Client: What is the target, and how does the starting design sit on it?

Consultant: The target is a nuclear transport factor 2 family protein from Streptomyces, possibly just one domain: MTLDFSSVIDLPPMTVPLDEYVQVLGQAFAPFSATHHTITGHVIEIDGDRATLHAHVRAEHWVPTERAGGGPDRWLVIGFYDNEAIRTPQGWRLSSVKLTATHQENAHLPGPAPVT

The binder is a nanobody, starting from: EVQLVESGGGLVEAGGSLRLSCVASGLLFRYFSMAWFRQVPGQEREFVSHIRAYDSAAYYADSVKGRFTISRDNAKNAMYLQMNELKPDDTAVYYCAAVFGGKYGIDRANSYGFWGQGTQVTVSS

All structures and outcomes here are model predictions, untested by experiment. Numbering runs sequentially along each chain, and changes always refer to the binder. Its CDR1 lies against the target helix bearing E20, Q23, V24 and Q27, while CDR2 meets the target loop around D10. CDR3 spans both regions and reaches the target's tail near H108.

Client: Is a candidate with G102D and N110P an improvement or a regression?

Consultant: Neither; it is predicted to perform on par, so the parent sequence stays. D102 gains a backbone hydrogen bond with target D10 but brings like charges together. P110 trades contacts with target R67 and G111 for packing on P112, and the pose shifts. Gains and losses may cancel.

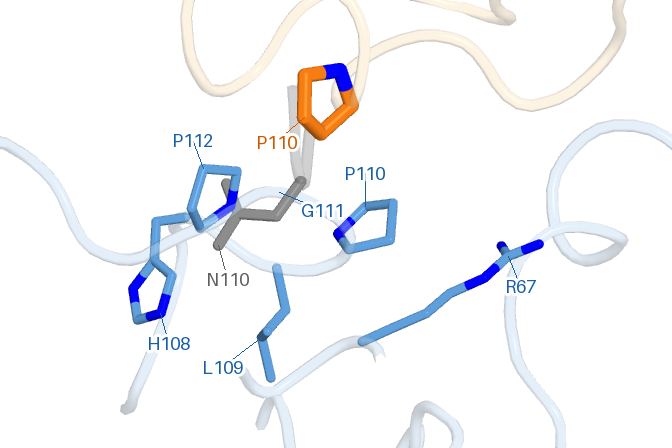
N110P near target R67, G111 and P112, with the old side chain gray, the new one orange and target residues blue. Here and below, any dashes link polar atoms that lie close in one sampled model; the text counts only contacts that most of the models share.

Client: Are G102V and K103R favourable or unfavourable?

Consultant: Favourable in the prediction, and both enter the parent sequence. Where glycine only grazed target D10, V102 packs against it and hydrogen-bonds through its backbone. R103 leaves target residues S6 to D10 to pack on W75 and bond to the backbone of A107 and L109. Arginine's broad, flat tip suits both jobs, though either change could drive the gain.

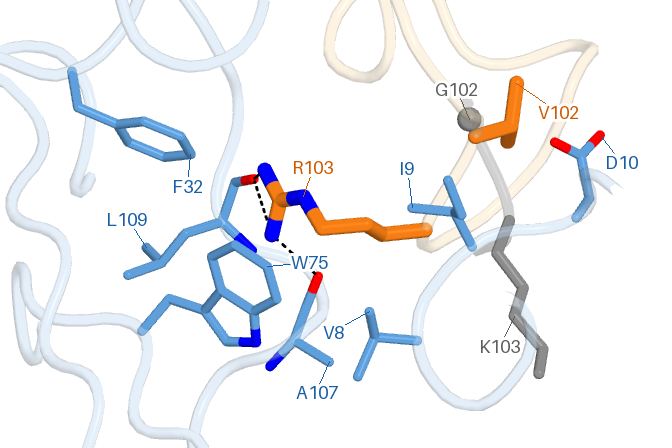
G102V and K103R with target D10, W75, A107 and L109.

Client: Any binding benefit from L27A with R103Y?

Consultant: None; they are a large predicted liability. In the parent sequence, L27 rests on target Q27 and R103 bonds to the target's tail. Alanine is shorter and tyrosine lacks arginine's set of hydrogen-bond donors, but the modelled pose is too uncertain to say what replaces those contacts.

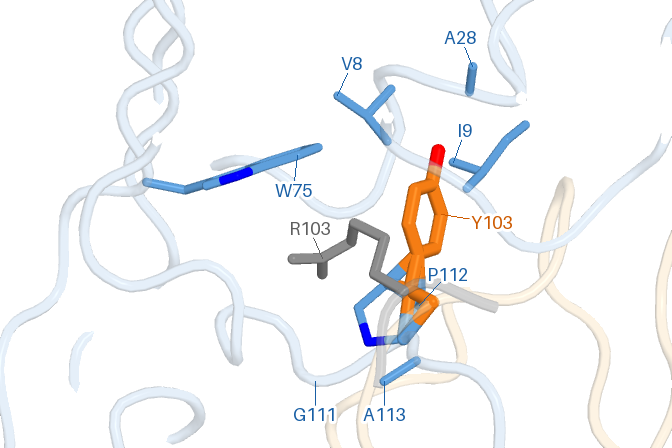
R103Y with target V8, I9 and W75.

Client: What do L28V and V102G do to affinity?

Consultant: They are expected to reduce it. V28 touches target E20, Q23, V24 and Q27 just as leucine does. G102 keeps only its backbone-to-backbone bond with target D10, the pose shifts, and R103 leaves target W75. That hints at the missing valine at 102, without clearing the other change.

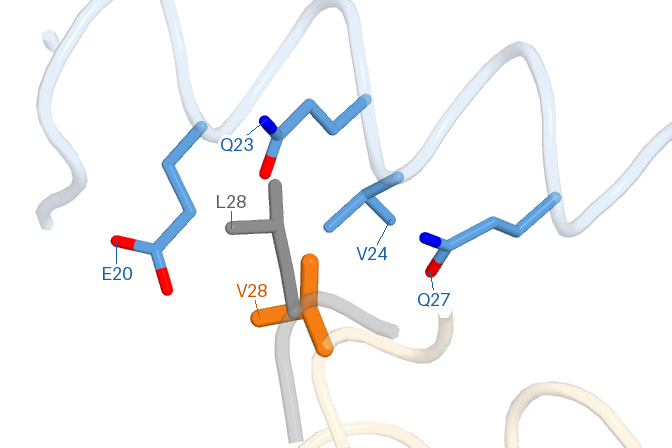
L28V with target E20, Q23, V24 and Q27.

Client: Would L28Q with I106N be a step forward or back?

Consultant: A long step back, as modelled. Q28 stays on the target helix and adds a hydrogen bond to Q23, while N106 loses isoleucine's faint touch on target D10. The pose shifts and F100 leaves target M14. Both changes make a greasy side chain polar, which may cost more than the bond repays.

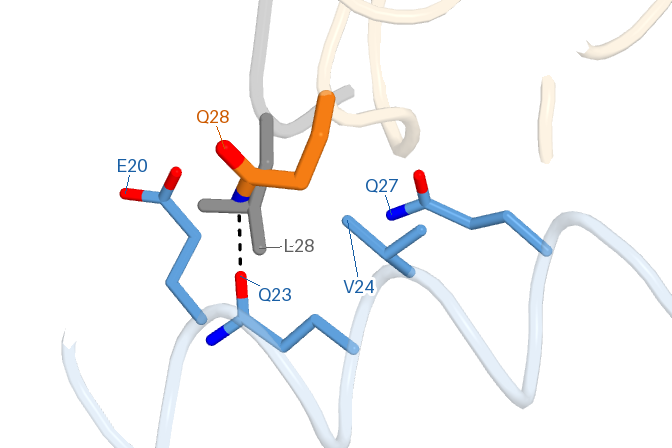
L28Q with target E20, Q23, V24 and Q27.

Client: Is L27F favourable?

Consultant: It looks neutral in the prediction and is not kept. Phenylalanine packs on target Q27 as leucine does, and binder F100 picks up target F5. The position seems to accept a larger hydrophobic group without rewarding it.

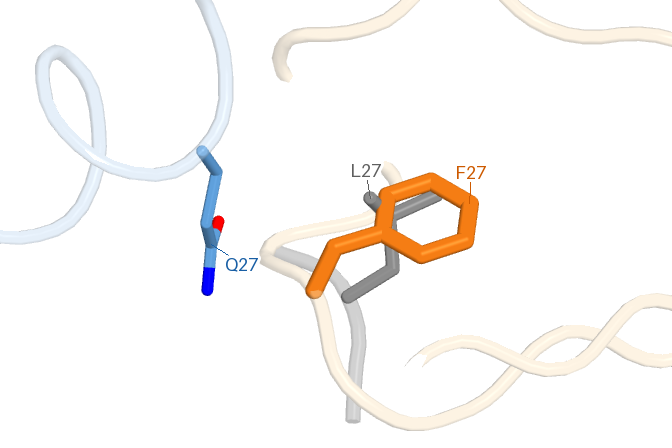
L27F beside target Q27.

Client: Does binding benefit from L28T and G101S?

Consultant: No, it is predicted to suffer badly. T28 adds a hydrogen bond to target Q27 but gives up leucine's packing on E20 and Q23. Glycine 101 only skims the target loop; serine presses on I9, and neighbouring V102 loses packing and a backbone bond with target D10. Either disturbance could be responsible.

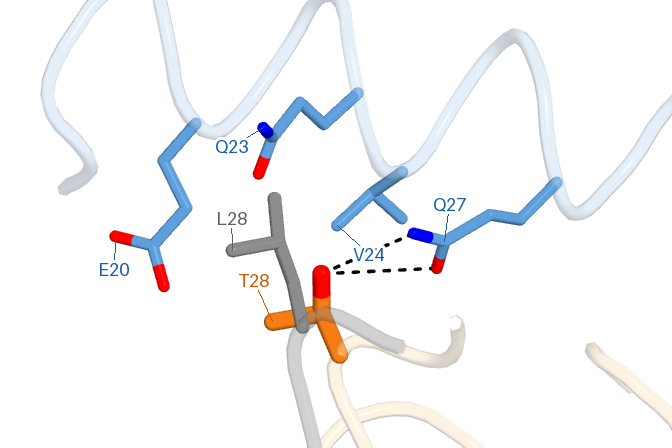
L28T with target E20, Q23, V24 and Q27.

Client: How does Y31F affect affinity?

Consultant: It lowers the predicted affinity. The ring still packs on target V16, E20 and V24 and now touches M14, but without the hydroxyl it cannot hydrogen-bond to E20. V102 also loosens on target D10. The hydroxyl therefore seems useful where this hydrophobic patch meets an acid.

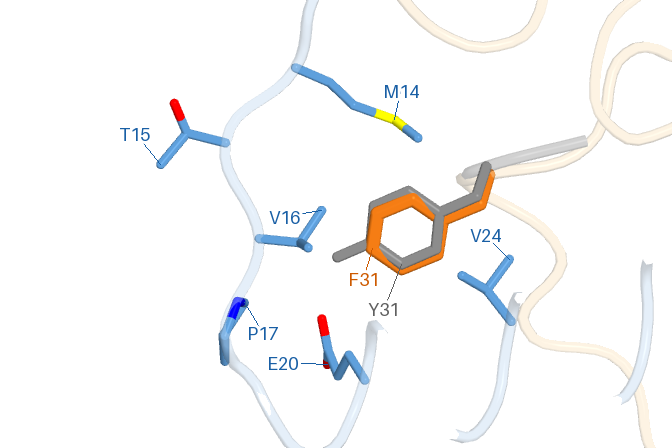
Y31F with target M14, V16, E20 and V24.

Client: Is F32H an improvement or a regression?

Consultant: A large predicted regression. Histidine packs on target Q27 as phenylalanine does, yet the pose shifts and binder Y31 loses its hold on target E20. The smaller, more polar ring may support CDR1 less well; its own contact does not explain the drop.

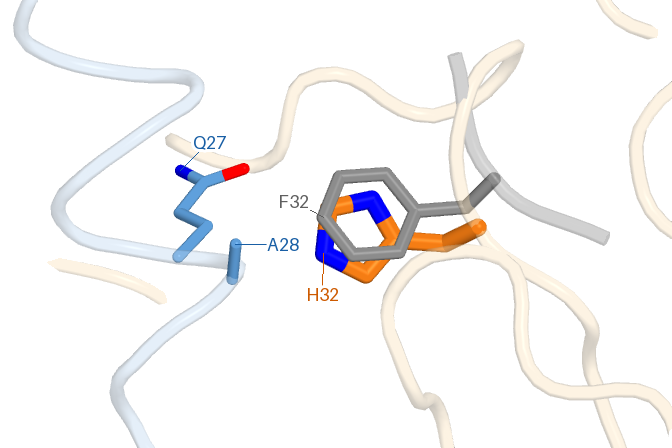
F32H with target Q27 and A28.

Client: Which way does G101Y go?

Consultant: It is modelled as unfavourable. Tyrosine packs on target I9 and D10, which glycine merely brushes, but the pose shifts and V102 loses its hydrogen bonds to D10. A side chain here probably obstructs the close approach of the two backbones, as the serine candidate also suggests.

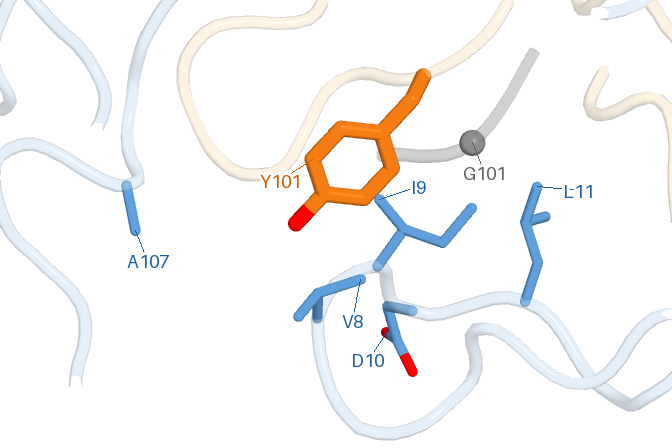
G101Y with target I9, D10 and L11.

Client: Any benefit from N110S?

Consultant: Yes, a predicted benefit, and it joins the parent sequence. Serine keeps asparagine's packing on target P110 and its backbone bond with G111. Elsewhere, A53 gains target L11 while Y31 loses some packing on target E20. A compact side chain may sit more easily here, but the contacts offer no clear reason.

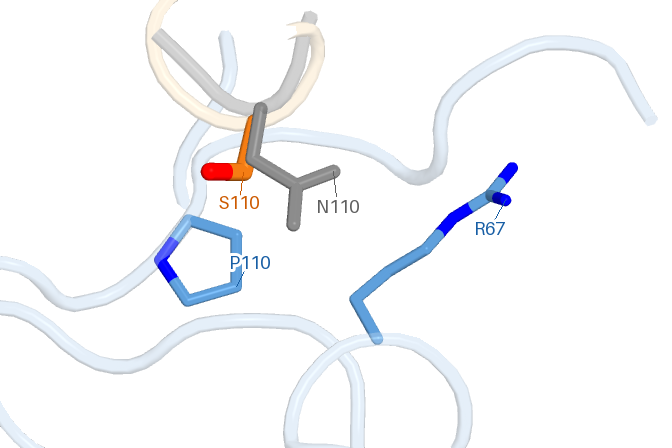
N110S with target R67 and P110.

Client: What happens to affinity with Y31D and Y112W?

Consultant: It is expected to fall sharply. D31 loses tyrosine's packing on target M14 and V16, and replaces the hydrogen bond to E20 with a nearby like charge. W112 makes no lasting contact, where tyrosine grazed target P112. Repulsion and lost packing at 31 are plausible causes, though the tryptophan may contribute.

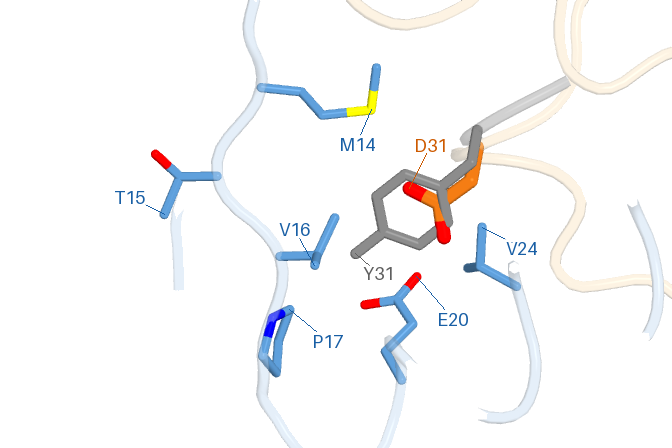
Y31D with target M14, V16, E20 and V24.

Client: Does Y54R improve on the parent sequence or fall behind?

Consultant: It falls far behind in the prediction. Arginine retains tyrosine's contact with target P12, adds L11 and forms a salt bridge with D10. However, the pose shifts: R52 and A53 leave target L11, and L28 leaves target E20. An exposed salt bridge may be poor compensation for that packing.

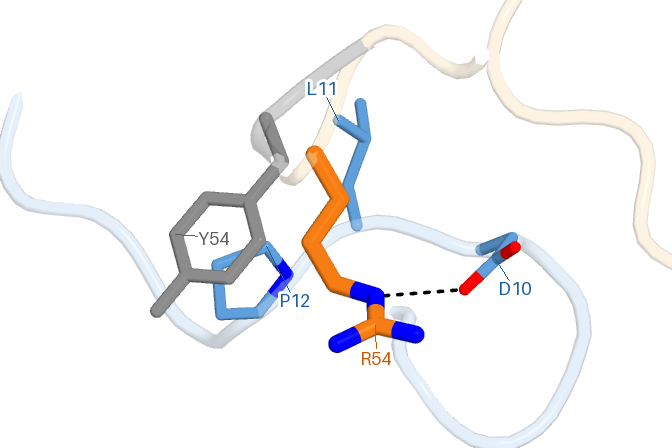
Y54R with target D10, L11 and P12, the old binder laid onto the new pose.

Client: Are F32L and S110M favourable together?

Consultant: They are predicted to be strongly unfavourable. L32 loses phenylalanine's contact with target Q27, and binder G26 loses its bond to that residue. M110 packs on target G111 but forfeits serine's backbone bond there and its contact with P110. Two regions loosen, so the blame cannot be divided.

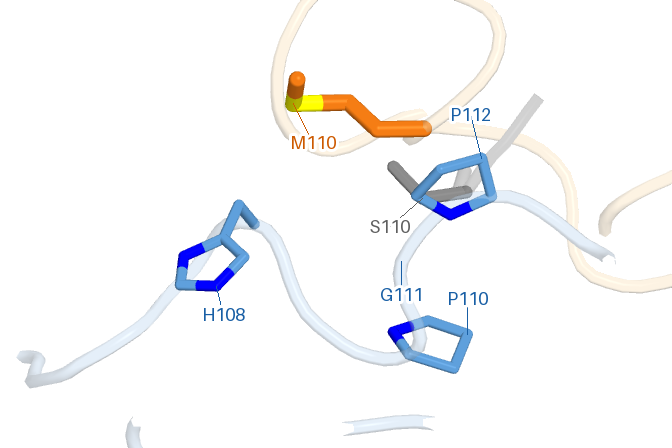
S110M with target P110, G111 and P112.

Client: Is anything gained from L28S with A53E?

Consultant: No, the pair is a predicted liability. S28 adds a hydrogen bond to target Q27 but sheds leucine's packing on E20, Q23 and V24. E53 touches target L11 as alanine does, while V102 loosens on target D10. Uncovering the helix is a plausible cost, though the glutamate may matter too.

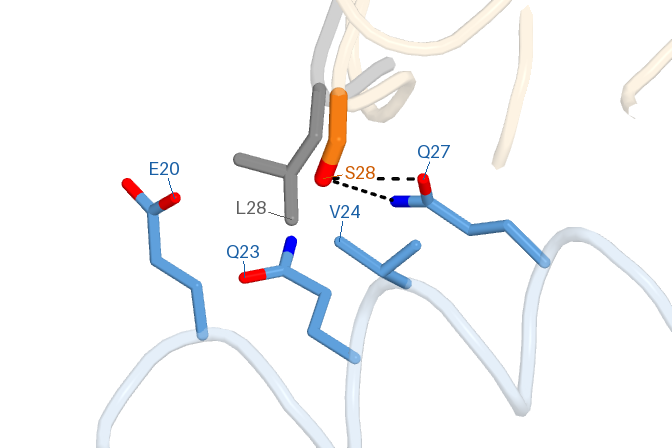
L28S with target E20, Q23, V24 and Q27.

Client: What do Y104K and S111Q do to affinity?

Consultant: They raise the predicted affinity, and both pass into the parent sequence. K104 packs on target A107, whereas tyrosine lay on H108. Q111 hydrogen-bonds to the backbone of both, where serine had no lasting contact, and S110 also bonds to the target's H108 backbone. Glutamine's longer reach suits this exposed main chain, although neither change is seen alone.

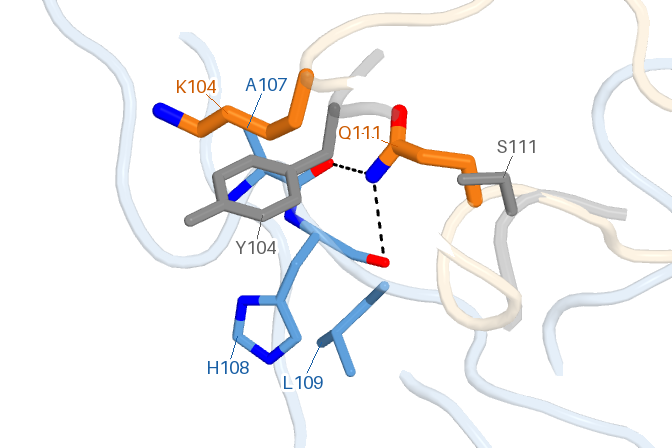
Y104K and S111Q with target A107, H108 and L109.

Client: Are G26N and G113E an advance or a setback?

Consultant: A large setback, as computed. N26 keeps glycine's backbone bond to target Q27, and E113 packs on target P31, which glycine only skimmed. The pose shifts, pulling L27 off target Q27 and F32 off target A28. One or both sites may need glycine's small size or flexibility.

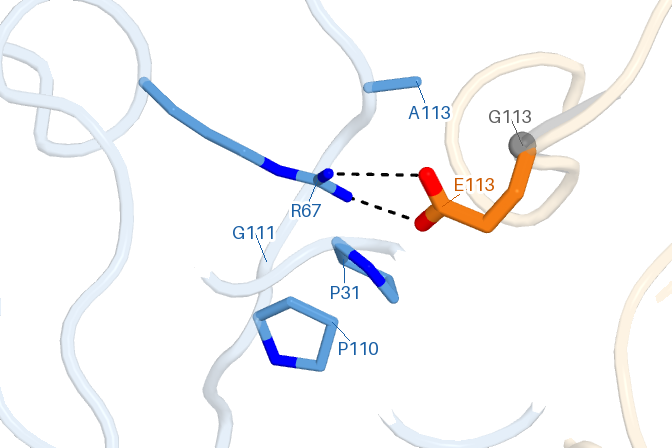
G113E with target P31, R67 and P110, the old binder laid onto the new pose.

Client: Is F114V favourable or unfavourable?

Consultant: Neither; it is predicted to be neutral, and the parent sequence stays. Phenylalanine packs on target Q27, A30 and P31, while valine makes no persistent contact. That packing apparently contributes little.

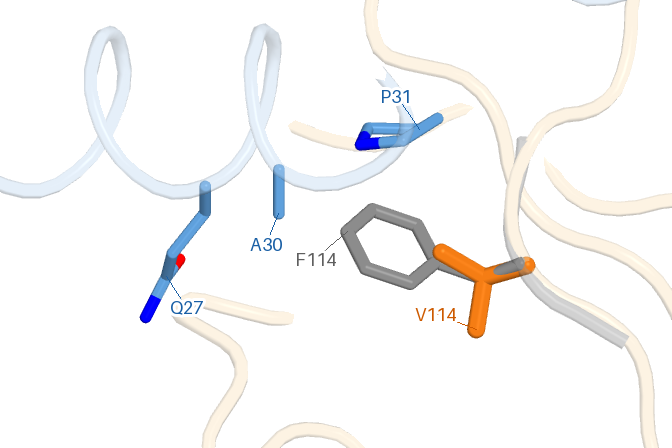
F114V with target Q27, A30 and P31.

Client: Which design comes out best?

Consultant: The one carrying G102V, K103R, Y104K, N110S and S111Q, all in CDR3. Its modelled interface is confident, and it is predicted to bind far better than the start: EVQLVESGGGLVEAGGSLRLSCVASGLLFRYFSMAWFRQVPGQEREFVSHIRAYDSAAYYADSVKGRFTISRDNAKNAMYLQMNELKPDDTAVYYCAAVFGVRKGIDRASQYGFWGQGTQVTVSS

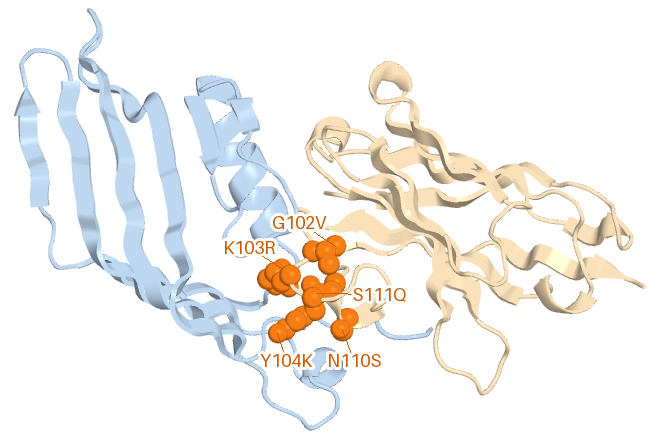
The whole final complex, target pale blue and binder pale orange, with side chains that differ from the start as orange spheres.

Client: So what does this target want from a binder?

Consultant: Along the target helix, the predictions favour hydrophobic cover from binder L28 and F32, with Y31 supplying both a ring and a hydroxyl for target E20. Binder F100 sits among target I9, M14, V24 and A28, though no candidate varies it. At the target's D10 loop, they favour tyrosine at binder position 54, glycine at 101 and valine at 102. The target's tail offers backbone hydrogen bonds, suited to binder R103 and Q111, alongside K104 and a small serine at 110. Several of these preferences rest on paired changes.

Binder positions 27 and 114 tolerate phenylalanine and valine respectively. The predictions argue against bulk at 101, histidine at 32, an acid facing target E20, and replacing the glycines at 26 and 113 together. They also discourage buying a hydrogen bond or salt bridge at the expense of existing packing.